Fitting an antibody to the Lys13 face of RlpA

The surface covered by this antibody is a patchwork of short helices, strands and loops, where exposed lysines and backbone groups lie among aromatic and other hydrophobic side chains. It belongs to RlpA, a probable endolytic peptidoglycan transglycosylase from a Marinimicrobia bacterium. Nothing was measured in a lab: every structure and every effect described here is a computed prediction.

Target sequence: MVYKGISSYYGPKFHGKLTANGEIFDMYGVTAAHKEFPFNTVTRVTNENNGKSLIIRINDRGPYVGDRILDCSFGAAKKLGFVSEGTAPVKIEILEWGDGEYMHHD

Starting antibody Fv: VH: EVKLLESGGGLVQPGGSQKLSCAASGFTFSKEWMSWVRQAPGKGLEWIGEIKHDGSKTNYTPSLKDKFIISRDNAKNTLYLQMSKVRSEDTALYYCAREGMGFMDYWGQGTTLTVSS VL: DIVMTQAAFSNPVTLGTSASISCRSSKSFSDEEDPTDMYWYLQKPGQSPQLLIYQLSNRYSGVPDRFSSSGSGTDFTLRISRVEAEDVGVYYCAQATIKTYTFGGGTKLEIK

A model of the two together, with the target as the first chain:
């Protein structure tokens, strides 16, 4: 239930676009992408460089390129203190596995 | 496979109006933001603007915002670019592009608009 | 109001050698109040542009690992190791904000 890897964060052009679970992405909110976690999984994410932690809900898929484990919103990266670095080593603790539910359906 | 096909170019007279189309297939058009980009002969790329997946919001390059209107018809999987009062400097190849994950990952082949002098 | 500056030409390169293409932006990549993103596009002769790099340094799907990109602040570089004949074309950097995309003027890569 504990995962470790490198996190990055979304660029500004994703703001207002649809996430993989059908939500409108709010870059100032607190959400993240993971390759495999069920949608709506609730995690505690810790920046291992500075010890800051944040509760983050998974609402998107990816990142698929490189060895990154998480891609969080800009707001989450700001609260975790790694915007200037662009990436950070993170620990991810699963608090509650998600239901996999899509929020916007066609 | 993703396909984008622009049309509606051709020869127009100065001061005229023109509407370009971009037909989309191979993806869920109504979930994607779309861009228009133009390229004058021998020149670089110029971003014109974009439209939100549901059509509710547009953004434009500030110097071009009064010249162009971007719209979409999600029932027809079609993106539009309306221009008014065209001038010779509007002569260009006009591309539509899908924005994907916030970057233009698929581009059409473009349609050429030529404004006669 | 972003201005992206590129030289119009790179020095012609010999096949199999490395090339670098520079780009300078009027807006810093690291602005925590108004975040931006950086891209590189290639337009091969007679073709539509294609995405090479997004988020400063990530290769788009299918882009060979001989393409790499780096930068900080306002200065950015695309590097191409082992240049091949198919790499000929014009390389555009681009920077985006929430509301805008801005392309550089393009740098033409030529083979000797």
């Amino acid at each position: 239930m504990v995962y470790k890897g490198i996190s990055s964060y979304y660029g500004p052009k994703f703001h207002g676009k649809l996430t993989a679970n059908g939500e409108i992405f709010d870059m100032y909110g607190v959400t993240a992408a993971h390759k495999e976690f069920p949608f709506n999984t609730v995690t505690r994410v810790t920046n291992e460089n500075n010890g800051k932690s944040l509760i983050i809900r998974i609402n998107d898929r990816g990142p698929y390129v490189g060895d990154r484990i998480l891609d969080c919103s800009f707001g989450a990266a700001k609260k975790l203190g790694f915007v200037s670095e662009g990436t950070a080593p993170v620990k991810i603790e699963i608090l509650e596995w998600g239901d996999g539910e899509y929020m916007h359906h066609d | 496979e993703v396909k984008l096909l622009e049309s509606g170019g051709g020869l127009v007279q100065p001061g005229g109006s023109q509407k370009l189309s971009c037909a989309a297939s191979g993806f869920t058009f109504s979930k994607e933001w779309m861009s228009w980009v133009r390229q004058a002969p021998g020149k670089g790329l110029e971003w014109i603007g974009e439209i939100k997946h549901d059509g509710s919001k547009t953004n434009y390059t500030p110097s071009l915002k009064d010249k162009f209107i971007i719209s979409r018809d999600n029932a027809k999987n079609t993106l539009y670019l309306q221009m008014s009062k065209v001038r010779s400097e509007d002569t260009a190849l006009y591309y539509c592009a899908r924005e994907g994950m916030g970057f233009m990952d698929y581009w059409g082949q473009g349609t050429t608009l030529t404004v006669s002098s | 109001d972003i201005v992206m500056t590129q030289a119009a030409f790179s020095n012609p390169v010999t096949l199999g050698t490395s090339a670098s293409i520079s780009c300078r932006s009027s807006k810093s990549f690291s602005d925590e109040e108004d975040p931006t993103d950086m891209y590189w596009y290639l337009q091969k002769p007679g073709q539509s542009p294609q995405l090479l790099i997004y988020q400063l340094s990530n290769r788009y799907s299918g882009v060979p690992d001989r393409f790499s990109s780096s930068g900080s602040g306002t200065d950015f570089t695309l590097r191409i190791s082992r240049v091949e004949a198919e790499d000929v074309g014009v390389y555009y950097c681009a920077q985006a904000t929430i509301k805008t995309y801005t392309f550089g003027g393009g740098t033409k890569l030529e083979i000797k």

H: marks the antibody's heavy chain and L: its light chain, and residues without a prefix belong to the target. Numbering runs sequentially along each chain. Each round edited the current lead, initially the starting antibody, and was judged against it.

Round 1. H:Glu99Gln + L:Tyr39Arg was predicted to be severely damaging. H:Glu99, in CDR-H3, had formed a salt bridge with Lys17, while L:Tyr39, in CDR-L1, grazed Lys13. The variant could not be placed reliably on the target. Removing a negative charge and adding a positive one beside two lysines plausibly made a poor electrostatic match.

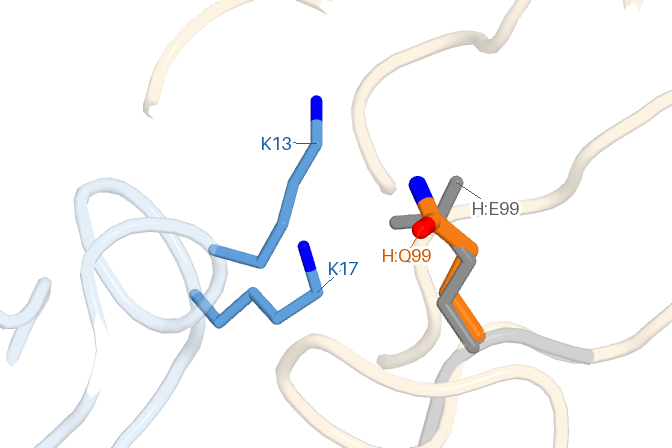
H:Glu99Gln overlaid on the earlier pose near Lys13 and Lys17, with the old side chain gray, the new one orange and target residues blue. Dashes in these pictures mark polar contacts in a single prediction; the description keeps to bonds found in a majority of the models.

Round 2. L:Pro35Ala + L:Tyr39Arg also proved very damaging in the prediction, leaving no dependable pose. L:Pro35 had rested against Met27 and Phe74, and alanine offers less hydrophobic surface and less loop rigidity. The arginine shared with round 1 was another suspect, though it was never tested alone.

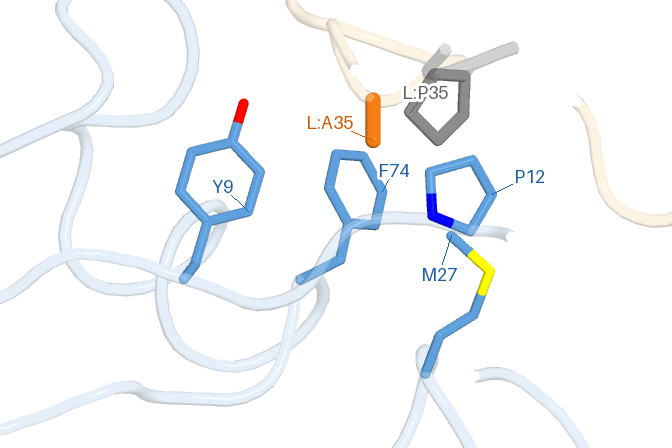
L:Pro35Ala with Pro12, Met27 and Phe74.

Round 3. H:Met101Tyr + L:Glu32Leu was predicted to be tolerated, with no real change, so the current lead stayed. Tyrosine in CDR-H3 lay against Phe14 as methionine had. Leucine in CDR-L1 kept the contact with Val83 but gave up glutamate's hydrogen bond to Ser84, suggesting that this bond was dispensable.

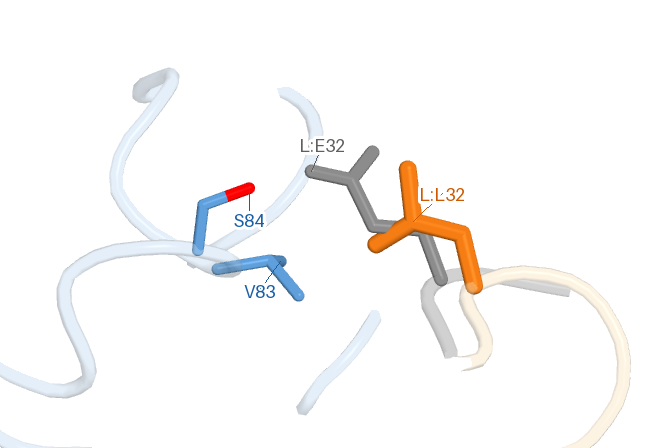
L:Glu32Leu beside Val83 and Ser84.

Round 4. H:Trp33Glu + L:Thr97Asn came out as tolerated but no better, and was not kept. The CDR-H1 tryptophan had covered Gly16 and Lys17 and hydrogen-bonded to the Gly16 backbone. Glutamate instead made a salt bridge with Lys17, while H:Glu99 lost its own, so one acid apparently replaced another. Contacts with Leu18 and Ser84 also lapsed. In CDR-L3, asparagine preserved the main-chain hydrogen bond to Lys13.

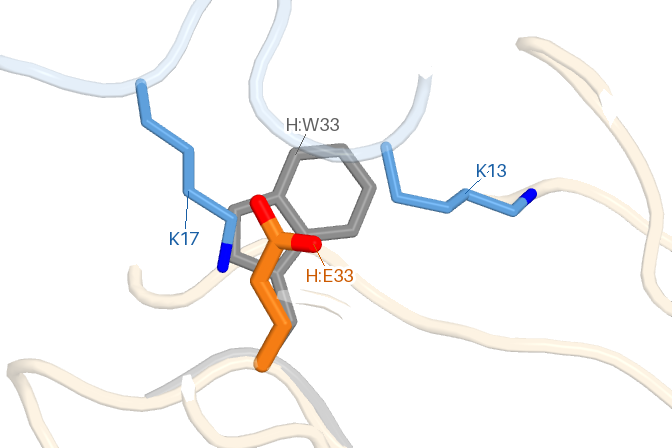
H:Trp33Glu near Lys13 and Lys17, with the old binder overlaid on the new pose.

Round 5. For H:Lys31Asn + L:Pro35Asp, the predicted effect was badly damaging. H:Lys31 had leaned on Leu18, and L:Pro35 on Met27 and Phe74. No trustworthy pose emerged, but short polar side chains would be expected to serve both hydrophobic contacts poorly.

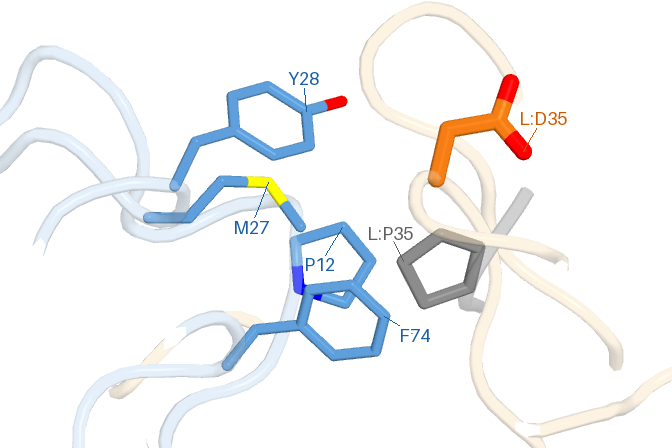
L:Pro35Asp among Pro12, Met27, Tyr28 and Phe74.

Round 6. H:Lys31Arg + H:Met101Lys was predicted to be advantageous and became the current lead. Arginine kept the Leu18 contact and added a salt bridge to Asp106. Lysine still lay along Phe14, but now also reached Asp60 with a salt bridge and the Arg61 backbone with a hydrogen bond. L:Asp37 let go of Gly11. Both new residues paired a greasy stem with a charged tip that found a partner, a likely reason for the gain, although their shares could not be separated.

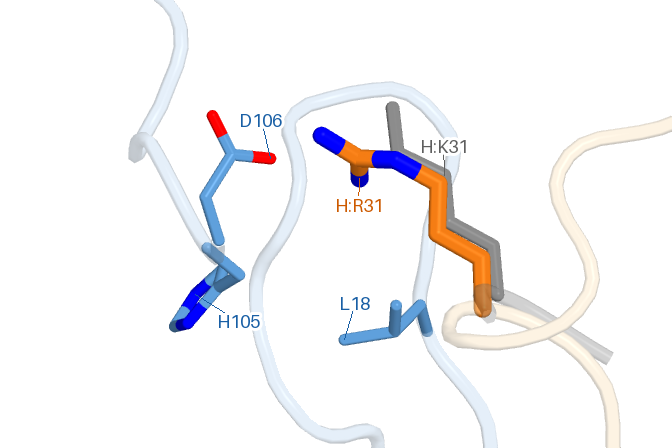
H:Lys31Arg with Leu18, His105 and Asp106.

Round 7. H:Arg31Asn + L:Pro35His + L:Asp37Ser + L:Ile98Tyr was computed to be severely damaging. The replaced residues had contacted Leu18 and Asp106, Phe74, and Pro12, respectively, while L:Ile98 had touched His15 and Met27 and bonded to Lys13 through the backbone. With four edits and no reliable pose, the cause remained open.

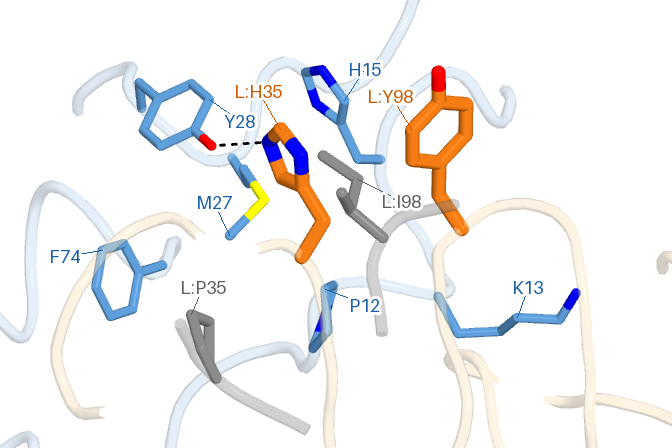
L:Ile98Tyr and L:Pro35His near Lys13, His15, Met27 and Phe74.

Round 8. A strongly damaging prediction followed L:Pro35Phe + L:Tyr101Ile. Phenylalanine extended proline's Phe74 contact to Tyr9, Gly11, Pro12 and Met27, and isoleucine still met Lys13 from CDR-L3. Across the interface, however, H:Trp33 lost its bond to Gly16 and H:Glu99 its packing against Lys17. Extra bulk on one side, or the missing tyrosine ring, may have unsettled the fit.

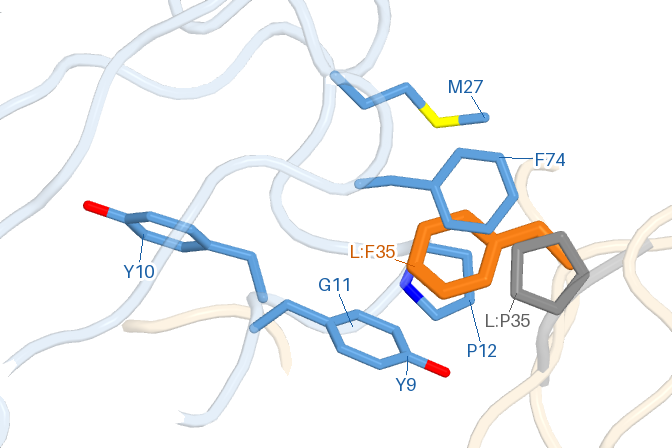
L:Pro35Phe with Tyr9, Gly11, Pro12, Met27 and Phe74.

Round 9. H:His53Pro + L:Tyr101Met was predicted to be highly damaging. The CDR-H2 histidine had touched Leu18 and the tyrosine Lys13, and neither replacement held a consistent contact. H:Arg31 also slipped off Leu18, and H:Trp33 off Gly16. Together with round 8, this hinted that Lys13 prefers an aromatic neighbor at L:101.

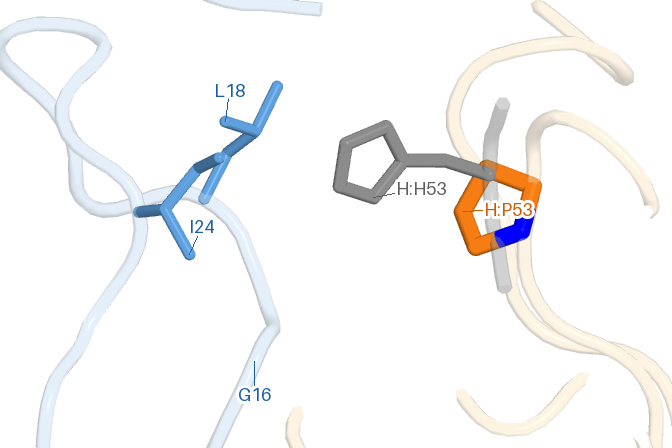
H:His53Pro near Gly16, Leu18 and Ile24.

Round 10. H:Arg31Trp + H:His53Thr was plainly damaging in the prediction. Tryptophan still covered Leu18 but could not form the Asp106 salt bridge, and threonine lost histidine's hold on Leu18. Contacts with Gly16, Pro12 and Met27 dropped away too, although L:Asp37 regained Gly11. Thinner coverage of Leu18 may have contributed.

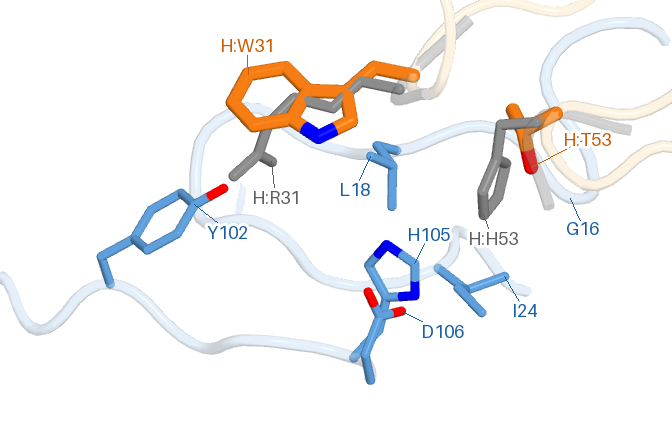
H:Arg31Trp and H:His53Thr near Gly16, Leu18 and Asp106.

Round 11. L:Ala96Tyr + L:Lys99Asp was predicted to do severe damage, and its pose was uncertain. In CDR-L3, the alanine had sat against Lys13 and the lysine had only brushed it. An acid near Lys13 looks reasonable, so crowding by tyrosine was the more natural, if unproven, explanation.

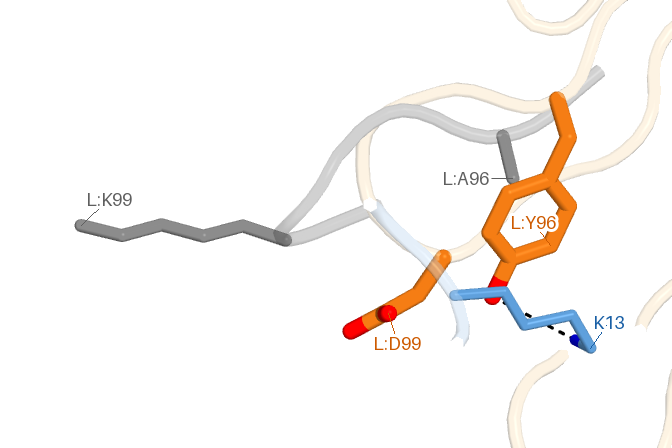
L:Ala96Tyr and L:Lys99Asp beside Lys13.

Round 12. H:Phe103Leu + L:Asp37Glu registered as very damaging. Neither residue at H:103 made lasting contact with the target. Glutamate kept aspartate's Pro12 contact and added a hydrogen bond to the Gly11 backbone, and the light chain gained contacts with Pro12, Tyr10 and Arg68. Meanwhile, the heavy chain lost its Gly16 bond and some Lys17 packing. These trades did not clearly explain so large a drop.

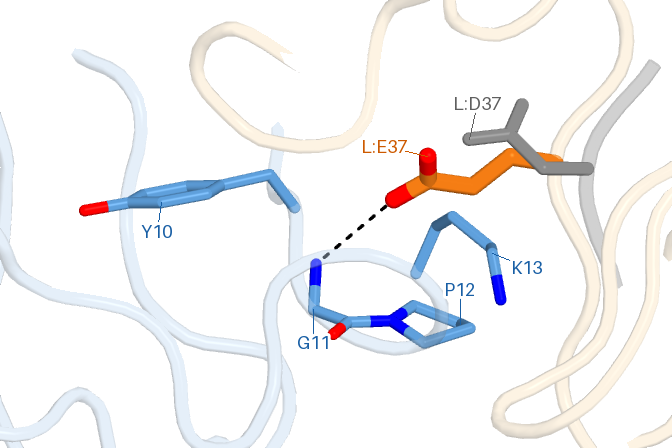
L:Asp37Glu with Tyr10, Gly11, Pro12 and Lys13.

Round 13. With L:Ala96Lys + L:Thr97Ser, the prediction was severely damaging, and no convincing pose remained. Threonine had only skimmed Pro12 and Lys13, whereas alanine lay directly against Lys13. Lysine would bring both bulk and like charge to that spot. As in round 11, limited room at L:96 would fit the result.

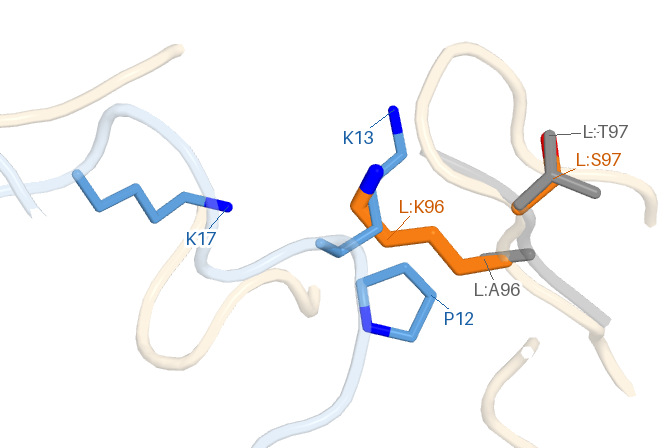
L:Ala96Lys and L:Thr97Ser overlaid on the earlier pose near Pro12, Lys13 and Lys17.

Round 14. L:Phe29Tyr + L:Lys99Thr was predicted to be advantageous, and both edits were carried forward. Neither aromatic residue at L:29 engaged the target steadily, and threonine grazed Lys13 just as lysine had. The Gly16 bond and H:Glu99's packing on Lys17 were lost, so contacts did not account for the gain. Relief of repulsion near Lys13 was one possibility.

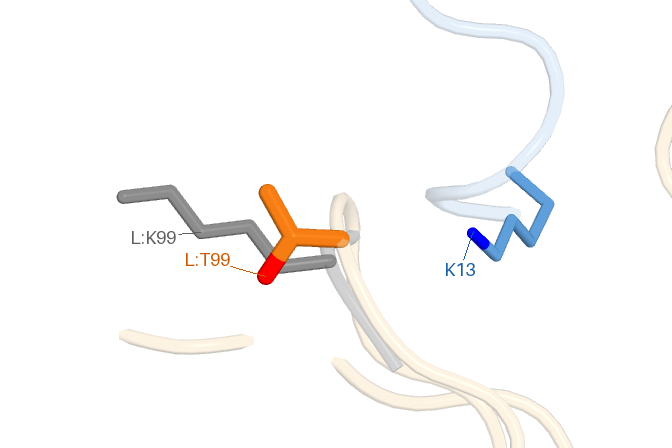
L:Lys99Thr beside Lys13.

Round 15. The pair L:Tyr39Leu + L:Tyr54Arg was computed to be damaging. L:Tyr39 had brushed Lys13 and the framework residue L:Tyr54 had rested on Val65, and both replacements lost touch with the target. H:Glu99 recovered its Lys17 packing, but the Asp106 salt bridge and L:Asp37's contact with Pro12 disappeared. The two rings may have supported the rim of the interface.

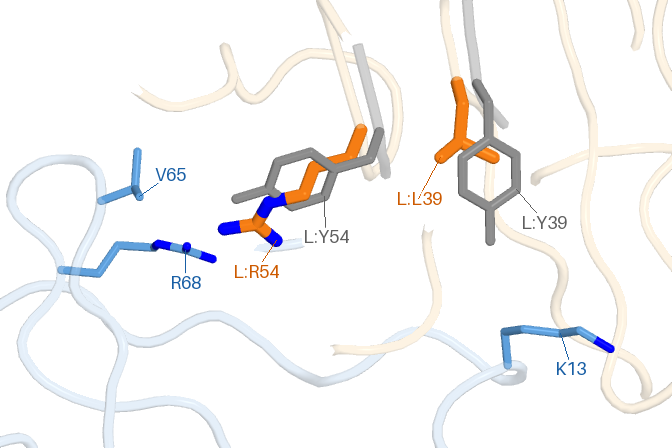
L:Tyr54Arg and L:Tyr39Leu near Lys13, Val65 and Arg68.

Round 16. H:Gly102Leu + H:Phe103Gly + L:Ser30Asp + L:Glu32Tyr was advantageous in the prediction and became the current lead. Tyrosine lay across both Val83 and Ser84, where glutamate had by then touched only Val83. The other three new residues made no stable target contact, and H:102 gave up its glancing touches on Lys13, Phe14 and Lys17. L:Pro35 gained Pro12 and L:Asp37 bonded to the Lys13 backbone, while the Asp106 salt bridge was lost. Broader packing or reshaped loops could have helped, but no edit was isolated.

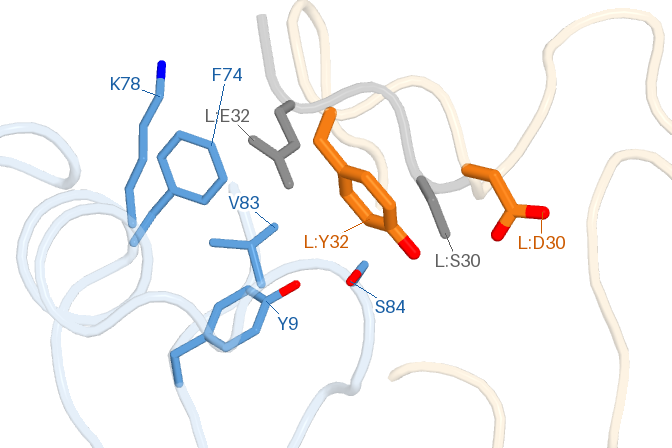
L:Glu32Tyr and L:Ser30Asp near Phe74, Lys78, Val83 and Ser84.

Round 17. H:Arg31Ser + H:Trp33Arg + L:Tyr32Phe + L:Thr97Arg was predicted to be severely damaging and could not be posed with confidence. The old residues had covered Leu18, Gly16 and Lys17, and Val83 and Ser84, with threonine just reaching Lys13. Glutamate at H:33 and asparagine at L:97 had been tolerated earlier, making arginines beside the target's lysines plausible culprits.

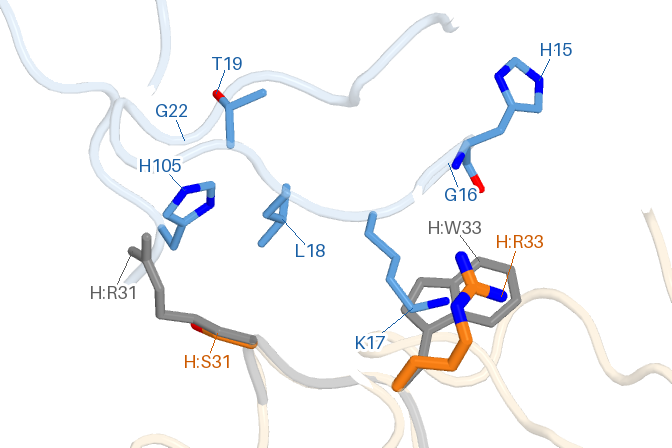
H:Trp33Arg and H:Arg31Ser overlaid on the earlier pose near Gly16, Lys17 and Leu18.

The best design overall came from round 16 and combined the edits of rounds 6, 14 and 16. It was predicted to be far better than the start, with a confidently modelled interface.

Final antibody Fv: VH: EVKLLESGGGLVQPGGSQKLSCAASGFTFSREWMSWVRQAPGKGLEWIGEIKHDGSKTNYTPSLKDKFIISRDNAKNTLYLQMSKVRSEDTALYYCAREGKLGMDYWGQGTTLTVSS VL: DIVMTQAAFSNPVTLGTSASISCRSSKSYDDYEDPTDMYWYLQKPGQSPQLLIYQLSNRYSGVPDRFSSSGSGTDFTLRISRVEAEDVGVYYCAQATITTYTFGGGTKLEIK

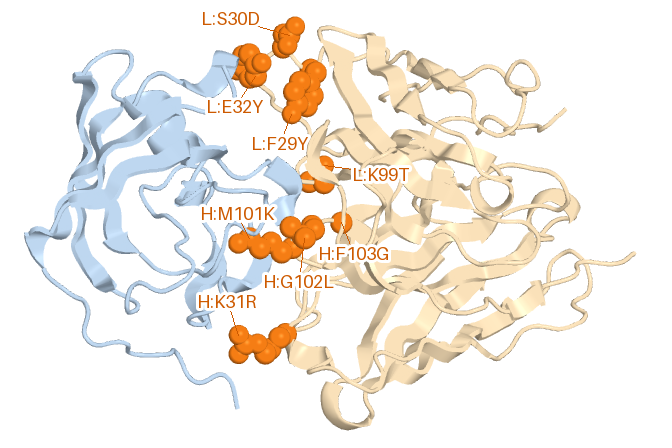
The final complex, with the target pale blue, the binder pale orange and side chains that differ from the start as orange spheres.

What this target wants, as far as the predictions go, begins with its lysines. They favor acids at H:50 and H:99 to meet Lys13 and Lys17. Around Lys13, they favor a small residue at L:96, tyrosine at L:101 and hydrogen bonds from L:Asp37 and the L:Ile98 backbone. Positive charge suits H:101, where lysine can cross Phe14 to reach Asp60.

Around that center, the predictions favor a long side chain at H:31 and histidine at H:53 against Leu18, proline at L:35 against Pro12 and Phe74, and tyrosine at L:32 over Val83 and Ser84. H:Trp33 covers Gly16 and Lys17, though an acid was tolerated there, and L:Gln55 and L:Asn58 add hydrogen bonds to the Tyr9 backbone and Arg68. The edits to avoid appear to be new positive charges beside Lys13 or Lys17, bulk at L:96, and replacement of L:Pro35 or L:Tyr101, with the caveat that each was tested only alongside other edits.